# Mutating a nanobody against acyl carrier protein

The starting design is a 122-residue nanobody that rests against acyl carrier protein from Bacillota, using both its CDR loops and its framework. All structures and binding outcomes here are computed, and none has been measured.

Target sequence: MMSRKEIMDKIQDIFRNNFDDDTLIITESTSAQDIEDWDSFEQMRLIVAMEHEFKIKLDIRAVAALKDVGDMSRLIEKKLSIAQ

Starting design: QVQLQESGGGSVQPGGSLTLSCAASGYPLSDLNMGWFRQAPGKENEGVAAISASDDLTTYADSVKGRFTISRDNAKDTVYLRMNSLKPEDTAIYYCASIVPGRRYYLPFAYWGQGTQVTVSS

Folding the sequences together gives this model.
């Protein structure tokens, strides 16, 4: 089973690729208020990238209710555990 | 403020095509990020496609990539979802949604249409 750290490392790579910024640092407390370009279009791109990377499906309403990346990583972890 | 009205839904056989339309009013379409979403009974609300306001970048869910195309016509204030090679799994209510640029992004889609039904069955 993928660890929380491994999930966070993959999320880091997804964010850096999505925003084309190899210096971007993502923590569990990172939210849309911390990244100027993180609008609704970029949110959709991030969701698609996460679904592809982790082989899961994310409910868009559940994602919209999350406060930060830490909540996102917990949702992903839960989806991965339900898958097996 | 922003009002969205979907149209173009209907019943089609597997392998068929439909084009959905989303008419926007109350705000210039050229200033809106737009997305299509769908939900089947008892299933999750999933993102289908999105198009950016500023540079018309698009993104698609893996399940529809290569089959669906999102586009916009700012002169008509309309966003389209062209759906080809339809499968029974595409059966759902399809919604368009938008957010006004410059708003806080923890509410990623602030304005939603009422939905249009797409049914794919033989």
């Amino acid at each position: 089973m993928m660890s929380r750290k491994e999930i966070m490392d993959k999320i880091q790579d997804i964010f850096r690729n999505n925003f084309d910024d190899d210096t971007l640092i993502i923590t569990e407390s990172t939210s849309a208020q911390d990244i100027e370009d993180w609008d609704s279009f970029e949110q959709m791109r991030l969701i698609v990238a996460m679904e592809h990377e982790f082989k899961i499906k994310l409910d868009i309403r559940a994602v919209a209710a999350l406060k930060d990346v830490g909540d996102m990583s917990r949702l992903i972890e839960k989806k991965l555990s339900i898958a097996q | 403020q922003v009002q969205l009205q979907e149209s173009g839904g209907g019943s089609v056989q597997p392998g068929g095509s439909l084009t959905l339309s989303c008419a926007a009013s109350g705000y210039p379409l050229s200033d809106l990020n737009m997305g299509w979403f769908r939900q089947a009974p008892g299933k999750e609300n999933e993102g289908v496609a999105a198009i950016s306001a500023s540079d018309d970048l698009t993104t698609y869910a893996d399940s529809v990539k290569g089959r669906f195309t999102i586009s916009r016509d700012n002169a008509k204030d309309t966003v389209y979802l062209r759906m080809n090679s339809l499968k029974p799994e595409d059966t759902a209510i399809y919604y368009c949604a938008s957010i006004v640029p410059g708003r806080r992004y923890y509410l990623p889609f602030a304005y939603w249409g009422q939905g249009t039904q797409v049914t794919v069955s033989s």

Residues are numbered sequentially along each chain, not by an antibody scheme. The binder's N33 in CDR1 and A50, S52, L57 and T59 in CDR2 gather around the target's F41. In CDR3, I99 lies against target S40, and P108 against target Q43 and A64. The framework meets target H52, D59 and I60, and forms salt bridges with target K57 and K79.

Each trial mutates the working design, meaning the best binder so far, and is compared with it.

## Trial 1: N33M, T58Y, I99V

N33 hydrogen-bonds to target D39 and S40 and touches F41. Binder T58 grazes target F41, while I99 meets target S40. What do N33M, T58Y and I99V do together?

Result: The variant is predicted to bind worse and is set aside. It has no reliable pose. Methionine cannot reproduce asparagine's side-chain hydrogen bonds, a plausible cost, though any of the mutations could be responsible.

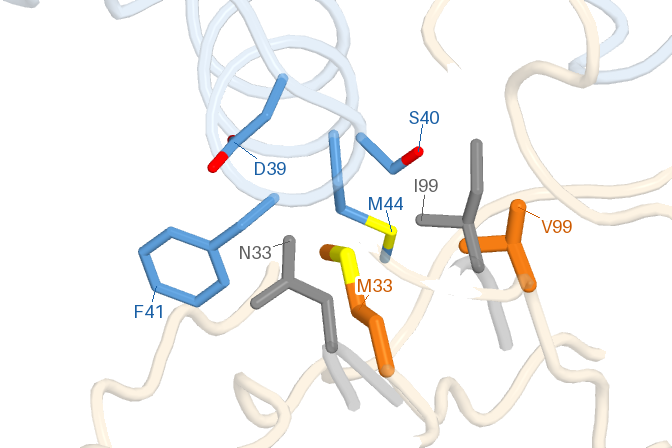
N33M and I99V near target D39, S40, F41 and M44, with old side chains gray, new ones orange and target residues blue. Here and below, any dashes link polar atoms that lie close in one sampled model; the text counts only contacts that most of the models share.

## Trial 2: Y106G

Y106 in CDR3 only brushes target A64. What happens when Y106G removes its side chain?

Result: This is a poorer predicted binder with an uncertain pose, so tyrosine stays. Such a faint contact hardly explains the loss; glycine may make the loop too flexible.

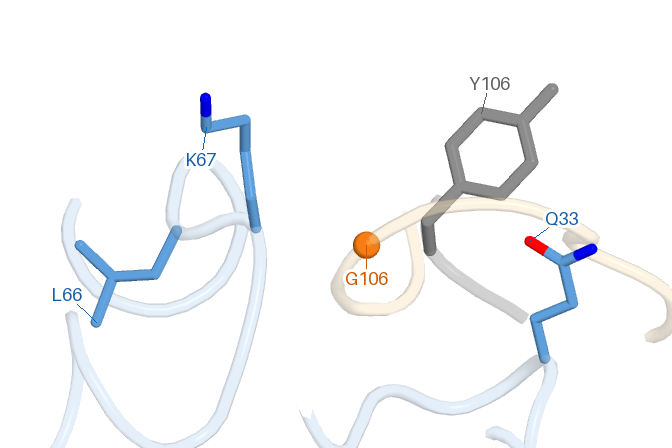
Y106G with target Q33, L66 and K67.

## Trial 3: N33S, S52T, Y105R

N33 bonds to target D39 and S40, and joins binder S52 against target F41. Y105 skims target A32, W38, D39 and S40. How do N33S, S52T and Y105R fare?

Result: They are predicted to bind far worse and are dropped. With no dependable pose, one guess is that serine is too short to keep asparagine's hydrogen bonds, but its effect is not isolated.

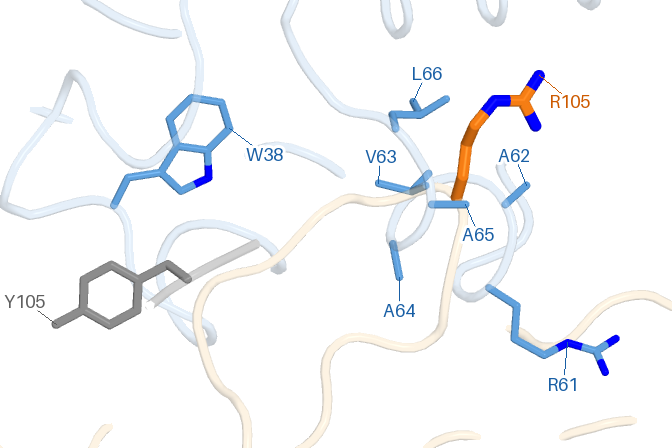
Y105R, overlaid on the earlier pose, near target W38 and R61 through L66.

## Trial 4: T59D, Y106F, P108Y

T59 rests on target F41, M44 and R45. Y106 grazes target A64, and P108 contacts target Q43 and A64. What follows from T59D, Y106F and P108Y?

Result: The combination is a poorer predicted binder and is not kept. Its placement is unclear. A charge beside the target's nonpolar F41 and M44 could be costly, as could a bulky ring replacing the loop's proline.

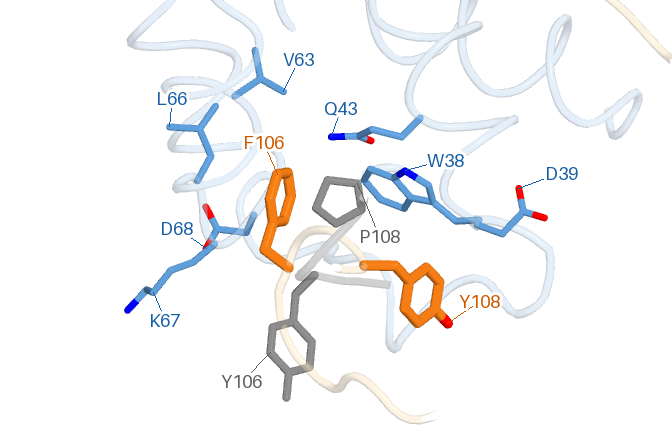
Y106F and P108Y, overlaid on the earlier pose, near target W38, D39, Q43, V63, L66 and K67.

## Trial 5: V100H, P101L

Neither V100 nor P101 in CDR3 touches the target consistently. Do V100H and P101L make a difference?

Result: The variant is predicted to bind about as well, and the starting design remains the working design. Neither new side chain finds a lasting contact, which probably explains the lack of change.

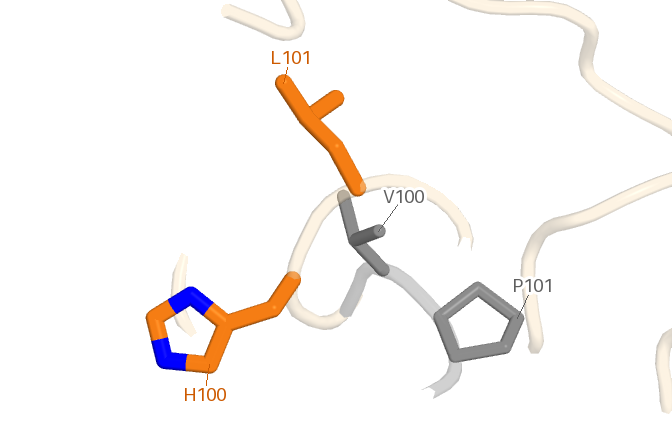
V100H and P101L, with the old binder overlaid on the new pose and no target residue near enough to draw.

## Trial 6: L57R

L57 in CDR2 leans on target F41. What does L57R do by putting a positive charge there?

Result: This variant is predicted to bind far better and becomes the working design. R57 still lies against F41 and adds a salt bridge to target E42. Arginine's hydrocarbon stem can cover a ring while its tip pairs with an acid, a gain that apparently outweighs the like charge of target R45 nearby.

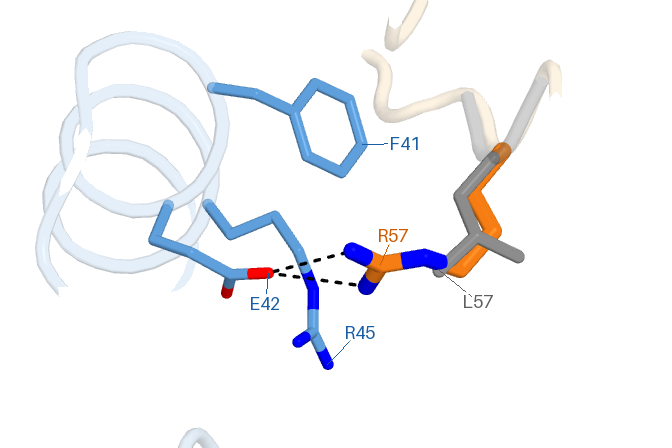
L57R beside target F41, E42 and R45.

## Trial 7: I99L, P101L

I99 sits against target S40, while P101 has no regular partner. With R57 in place, what do I99L and P101L do?

Result: The pair gives a better predicted binder, and both are carried forward. L99 makes a backbone hydrogen bond with target S40, L101 nestles against target A32, W38, D39, S40 and Q43, and Y105 now reaches target L66. L101 found no stable contact in trial 5, so its fit probably depends on the residues accompanying it.

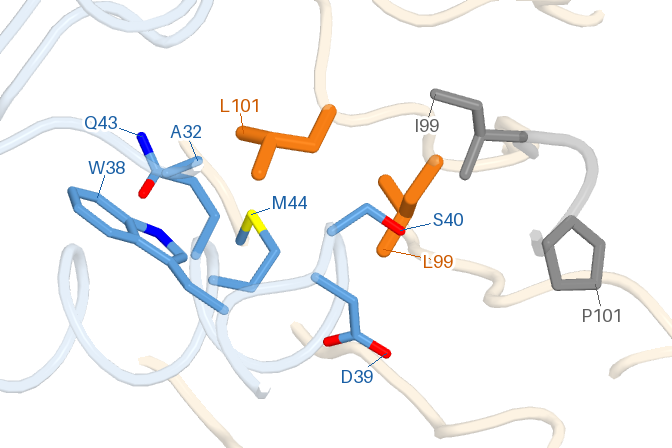
I99L and P101L near target A32, W38, D39, S40 and Q43, with the old binder overlaid on the new pose.

## Trial 8: A50I, S52V

A50 contacts target F41 and M44, and S52 also meets F41. How does this patch respond to the larger, nonpolar side chains of A50I and S52V?

Result: The variant is predicted to bind far worse, so neither is kept. No trustworthy pose emerges. Both side chains branch close to the backbone, and either might crowd F41.

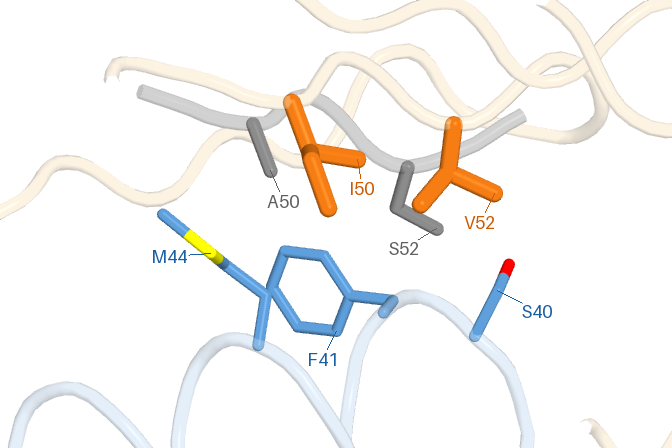
A50I and S52V beside target S40, F41 and M44.

## Trial 9: L107T

L107 in CDR3 makes only glancing contact with target A64. Does L107T, which makes it smaller and more polar, matter?

Result: Predicted binding is essentially unchanged, and the working design keeps leucine. T107 touches A64 just as lightly, suggesting that this position contributes little in this pose.

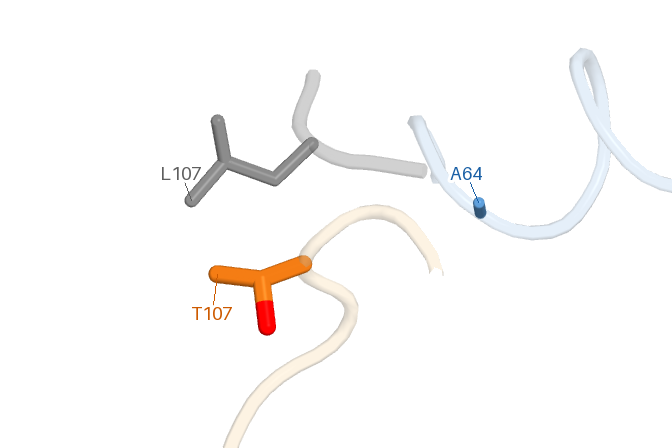
L107T near target A64, with the old binder overlaid on the new pose.

## Trial 10: R57F

R57 covers target F41 and pairs with E42, close to R45. What happens when R57F trades its charge for an aromatic ring?

Result: Phenylalanine gives a far poorer predicted binder with no settled pose, and arginine stays. A ring could suit F41 but cannot form a salt bridge, which points to the pairing with E42 as important.

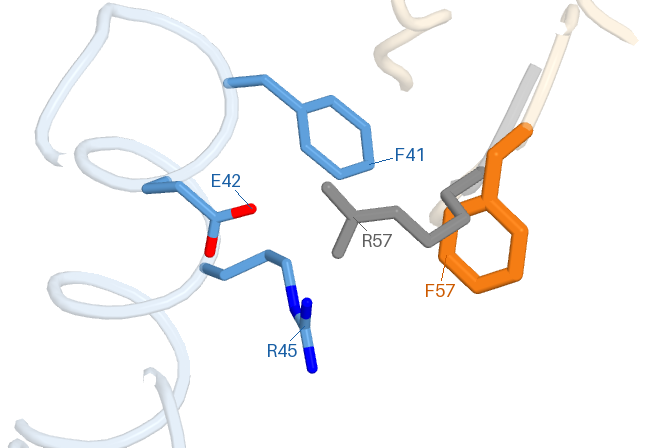
R57F beside target F41, E42 and R45.

## Trial 11: N33F, R57H, L99S

In the working design, N33 and L99 hydrogen-bond with target S40, N33 and R57 touch target F41, and R57 pairs with target E42. What comes of N33F, R57H and L99S?

Result: This variant is predicted to bind far worse and is discarded. It cannot be placed reliably. Phenylalanine lacks asparagine's polar group, histidine is mostly uncharged and serine gives up leucine's bulk, so each could contribute.

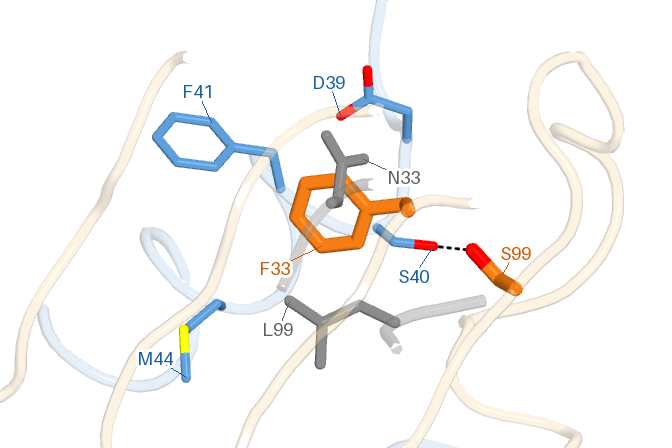
N33F and L99S near target D39, S40, F41 and M44.

## Trial 12: R57L, Y105P

R57 engages target F41 and E42, while Y105 lies against target L66 and K67. How does a return to leucine, R57L, fare alongside Y105P?

Result: Together they make a far poorer predicted binder, and neither is adopted. L57 keeps the F41 contact without the salt bridge, P105 has no lasting contact, and L101 leaves target A32 and W38. Trial 6 suggests that losing arginine is costly, and proline may also reshape CDR3.

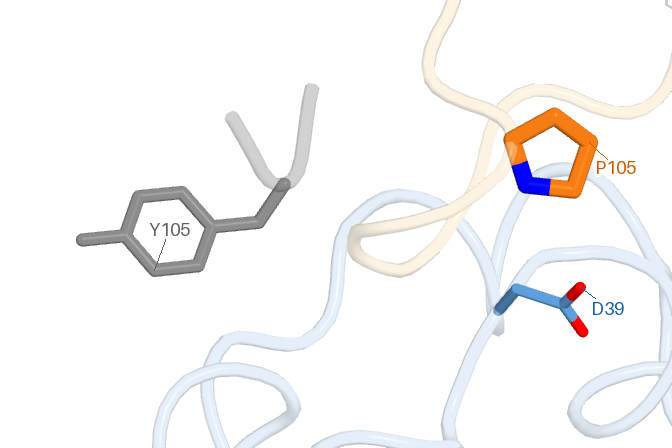
Y105P near target D39, with the old binder overlaid on the new pose.

## Trial 13: R57Y, V100Y

R57 spans target F41 and E42, and V100 just brushes target S40. What do two tyrosines, R57Y and V100Y, bring?

Result: The variant is predicted to bind far worse, leaving the working design unchanged. Y57 rests on F41, Y100 still only brushes S40, and L101 loses target A32, W38 and D39. The missing salt bridge is again a likely cause, though V100Y may share the blame.

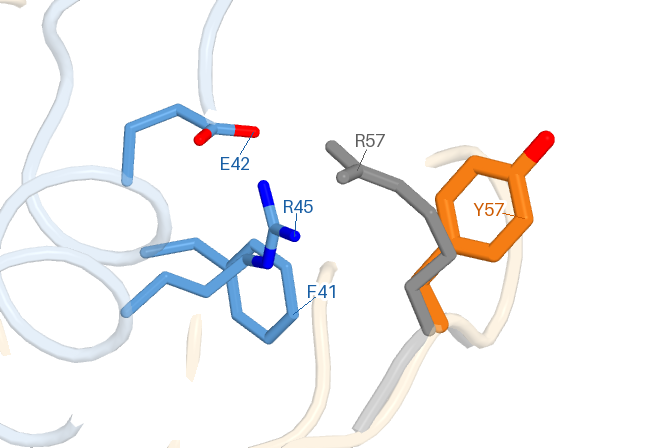
R57Y beside target F41, E42 and R45.

## Trial 14: A50Y, L107T, P108L

A50 touches target F41 and M44, while L107 and P108 now both skim target A64. What is the effect of A50Y, L107T and P108L?

Result: The variant is predicted to bind better and becomes the working design, in a shifted pose. Y50 spreads over target F41, M44 and V48, T107 meets target K67, and L108 meets target S40. Y106 gains target A32 and Q33. In exchange, F37 and T59 leave target M44, L101 leaves target A32, and binder E44 approaches the like charge of target D59.

A flat ring may suit the nonpolar patch better than the branched isoleucine of trial 8. Still, no single mutation can take the credit, and L107T alone made no clear difference.

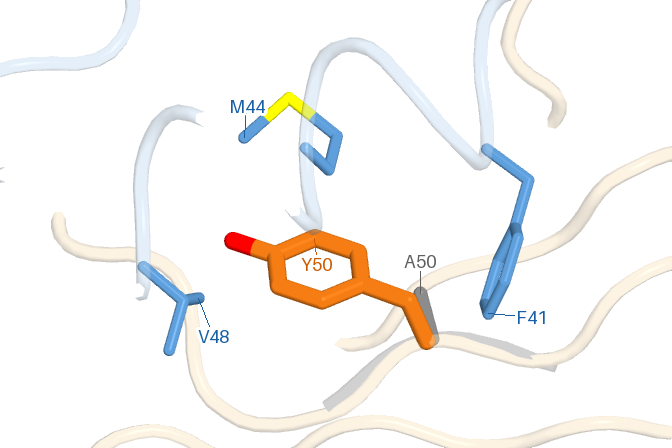
A50Y beside target F41, M44 and V48.

## Trial 15: Y50K, I51L, R57Y

Y50 covers target F41, M44 and V48, I51 grazes F41, and R57 contacts target F41 and E42. How do Y50K, I51L and R57Y fare together in CDR2?

Result: This is a far poorer predicted binder, without a credible pose, and it is dropped. Lysine would bring a charge to a nonpolar patch, and tyrosine would forfeit the salt bridge; either could account for the loss.

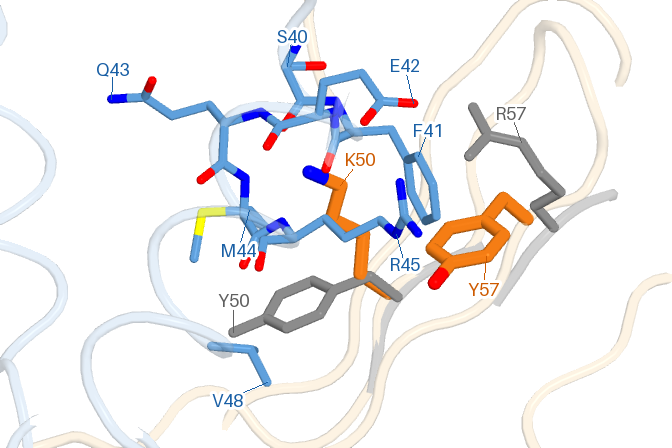
Y50K and R57Y, overlaid on the earlier pose, near target F41, E42, M44, R45 and V48.

## Trial 16: N33W, V100L

N33 hydrogen-bonds to target D39 and S40 and touches F41, while V100 lightly contacts target S40. What do N33W and V100L change?

Result: The variant is predicted to bind far worse and is not kept. Its pose is unresolved. Tryptophan may be too large for this polar site, although the effect of V100L cannot be separated out.

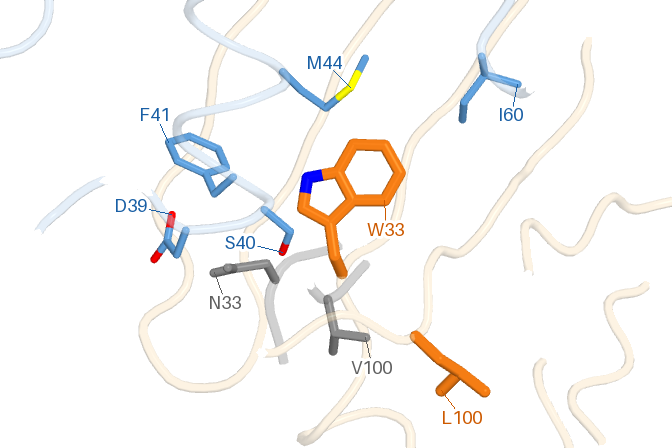
N33W and V100L near target D39, S40, F41, M44 and I60.

## Which design comes out best?

The design from trial 14 is the best overall and is predicted to bind far better than the start, with a confidently modelled interface. It carries A50Y, L57R, I99L, P101L, L107T and P108L.

Final design: QVQLQESGGGSVQPGGSLTLSCAASGYPLSDLNMGWFRQAPGKENEGVAYISASDDRTTYADSVKGRFTISRDNAKDTVYLRMNSLKPEDTAIYYCASLVLGRRYYTLFAYWGQGTQVTVSS

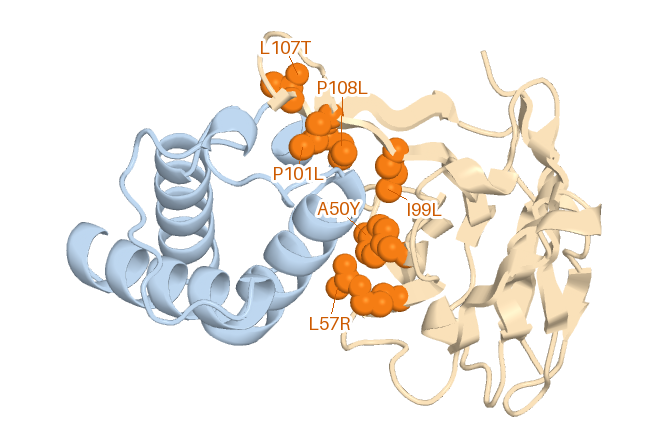
The final complex, with the target pale blue, the binder pale orange and side chains that differ from the start as orange spheres.

## What does this target want from a binder?

The predictions favor surrounding target F41 while satisfying its polar neighbors. The clearest preference is arginine at binder position 57, which both covers F41 and pairs with target E42. Tyrosine at 50 suits the target's F41, M44 and V48, and asparagine at 33 supplies hydrogen bonds to target D39 and S40, though the evidence for both comes from combined mutations. Binder S52 and T59 complete the rim around F41.

In CDR3, the favored combination has leucines at 99, 101 and 108 around target S40, with Y106 against target A32 and Q33 and T107 against target K67. The framework, never mutated here, offers the aromatic F37 and W112 to target I60, backbone hydrogen bonds at N45, and the acidic E44 and E46 to target K79 and K57.

The predictions argue against giving up arginine at 57 or putting glycine at 106. Less certainly, because other mutations came with them, they disfavor replacing N33, charges at 50 or 59, branched side chains at 50 and 52 together, and proline or arginine at 105.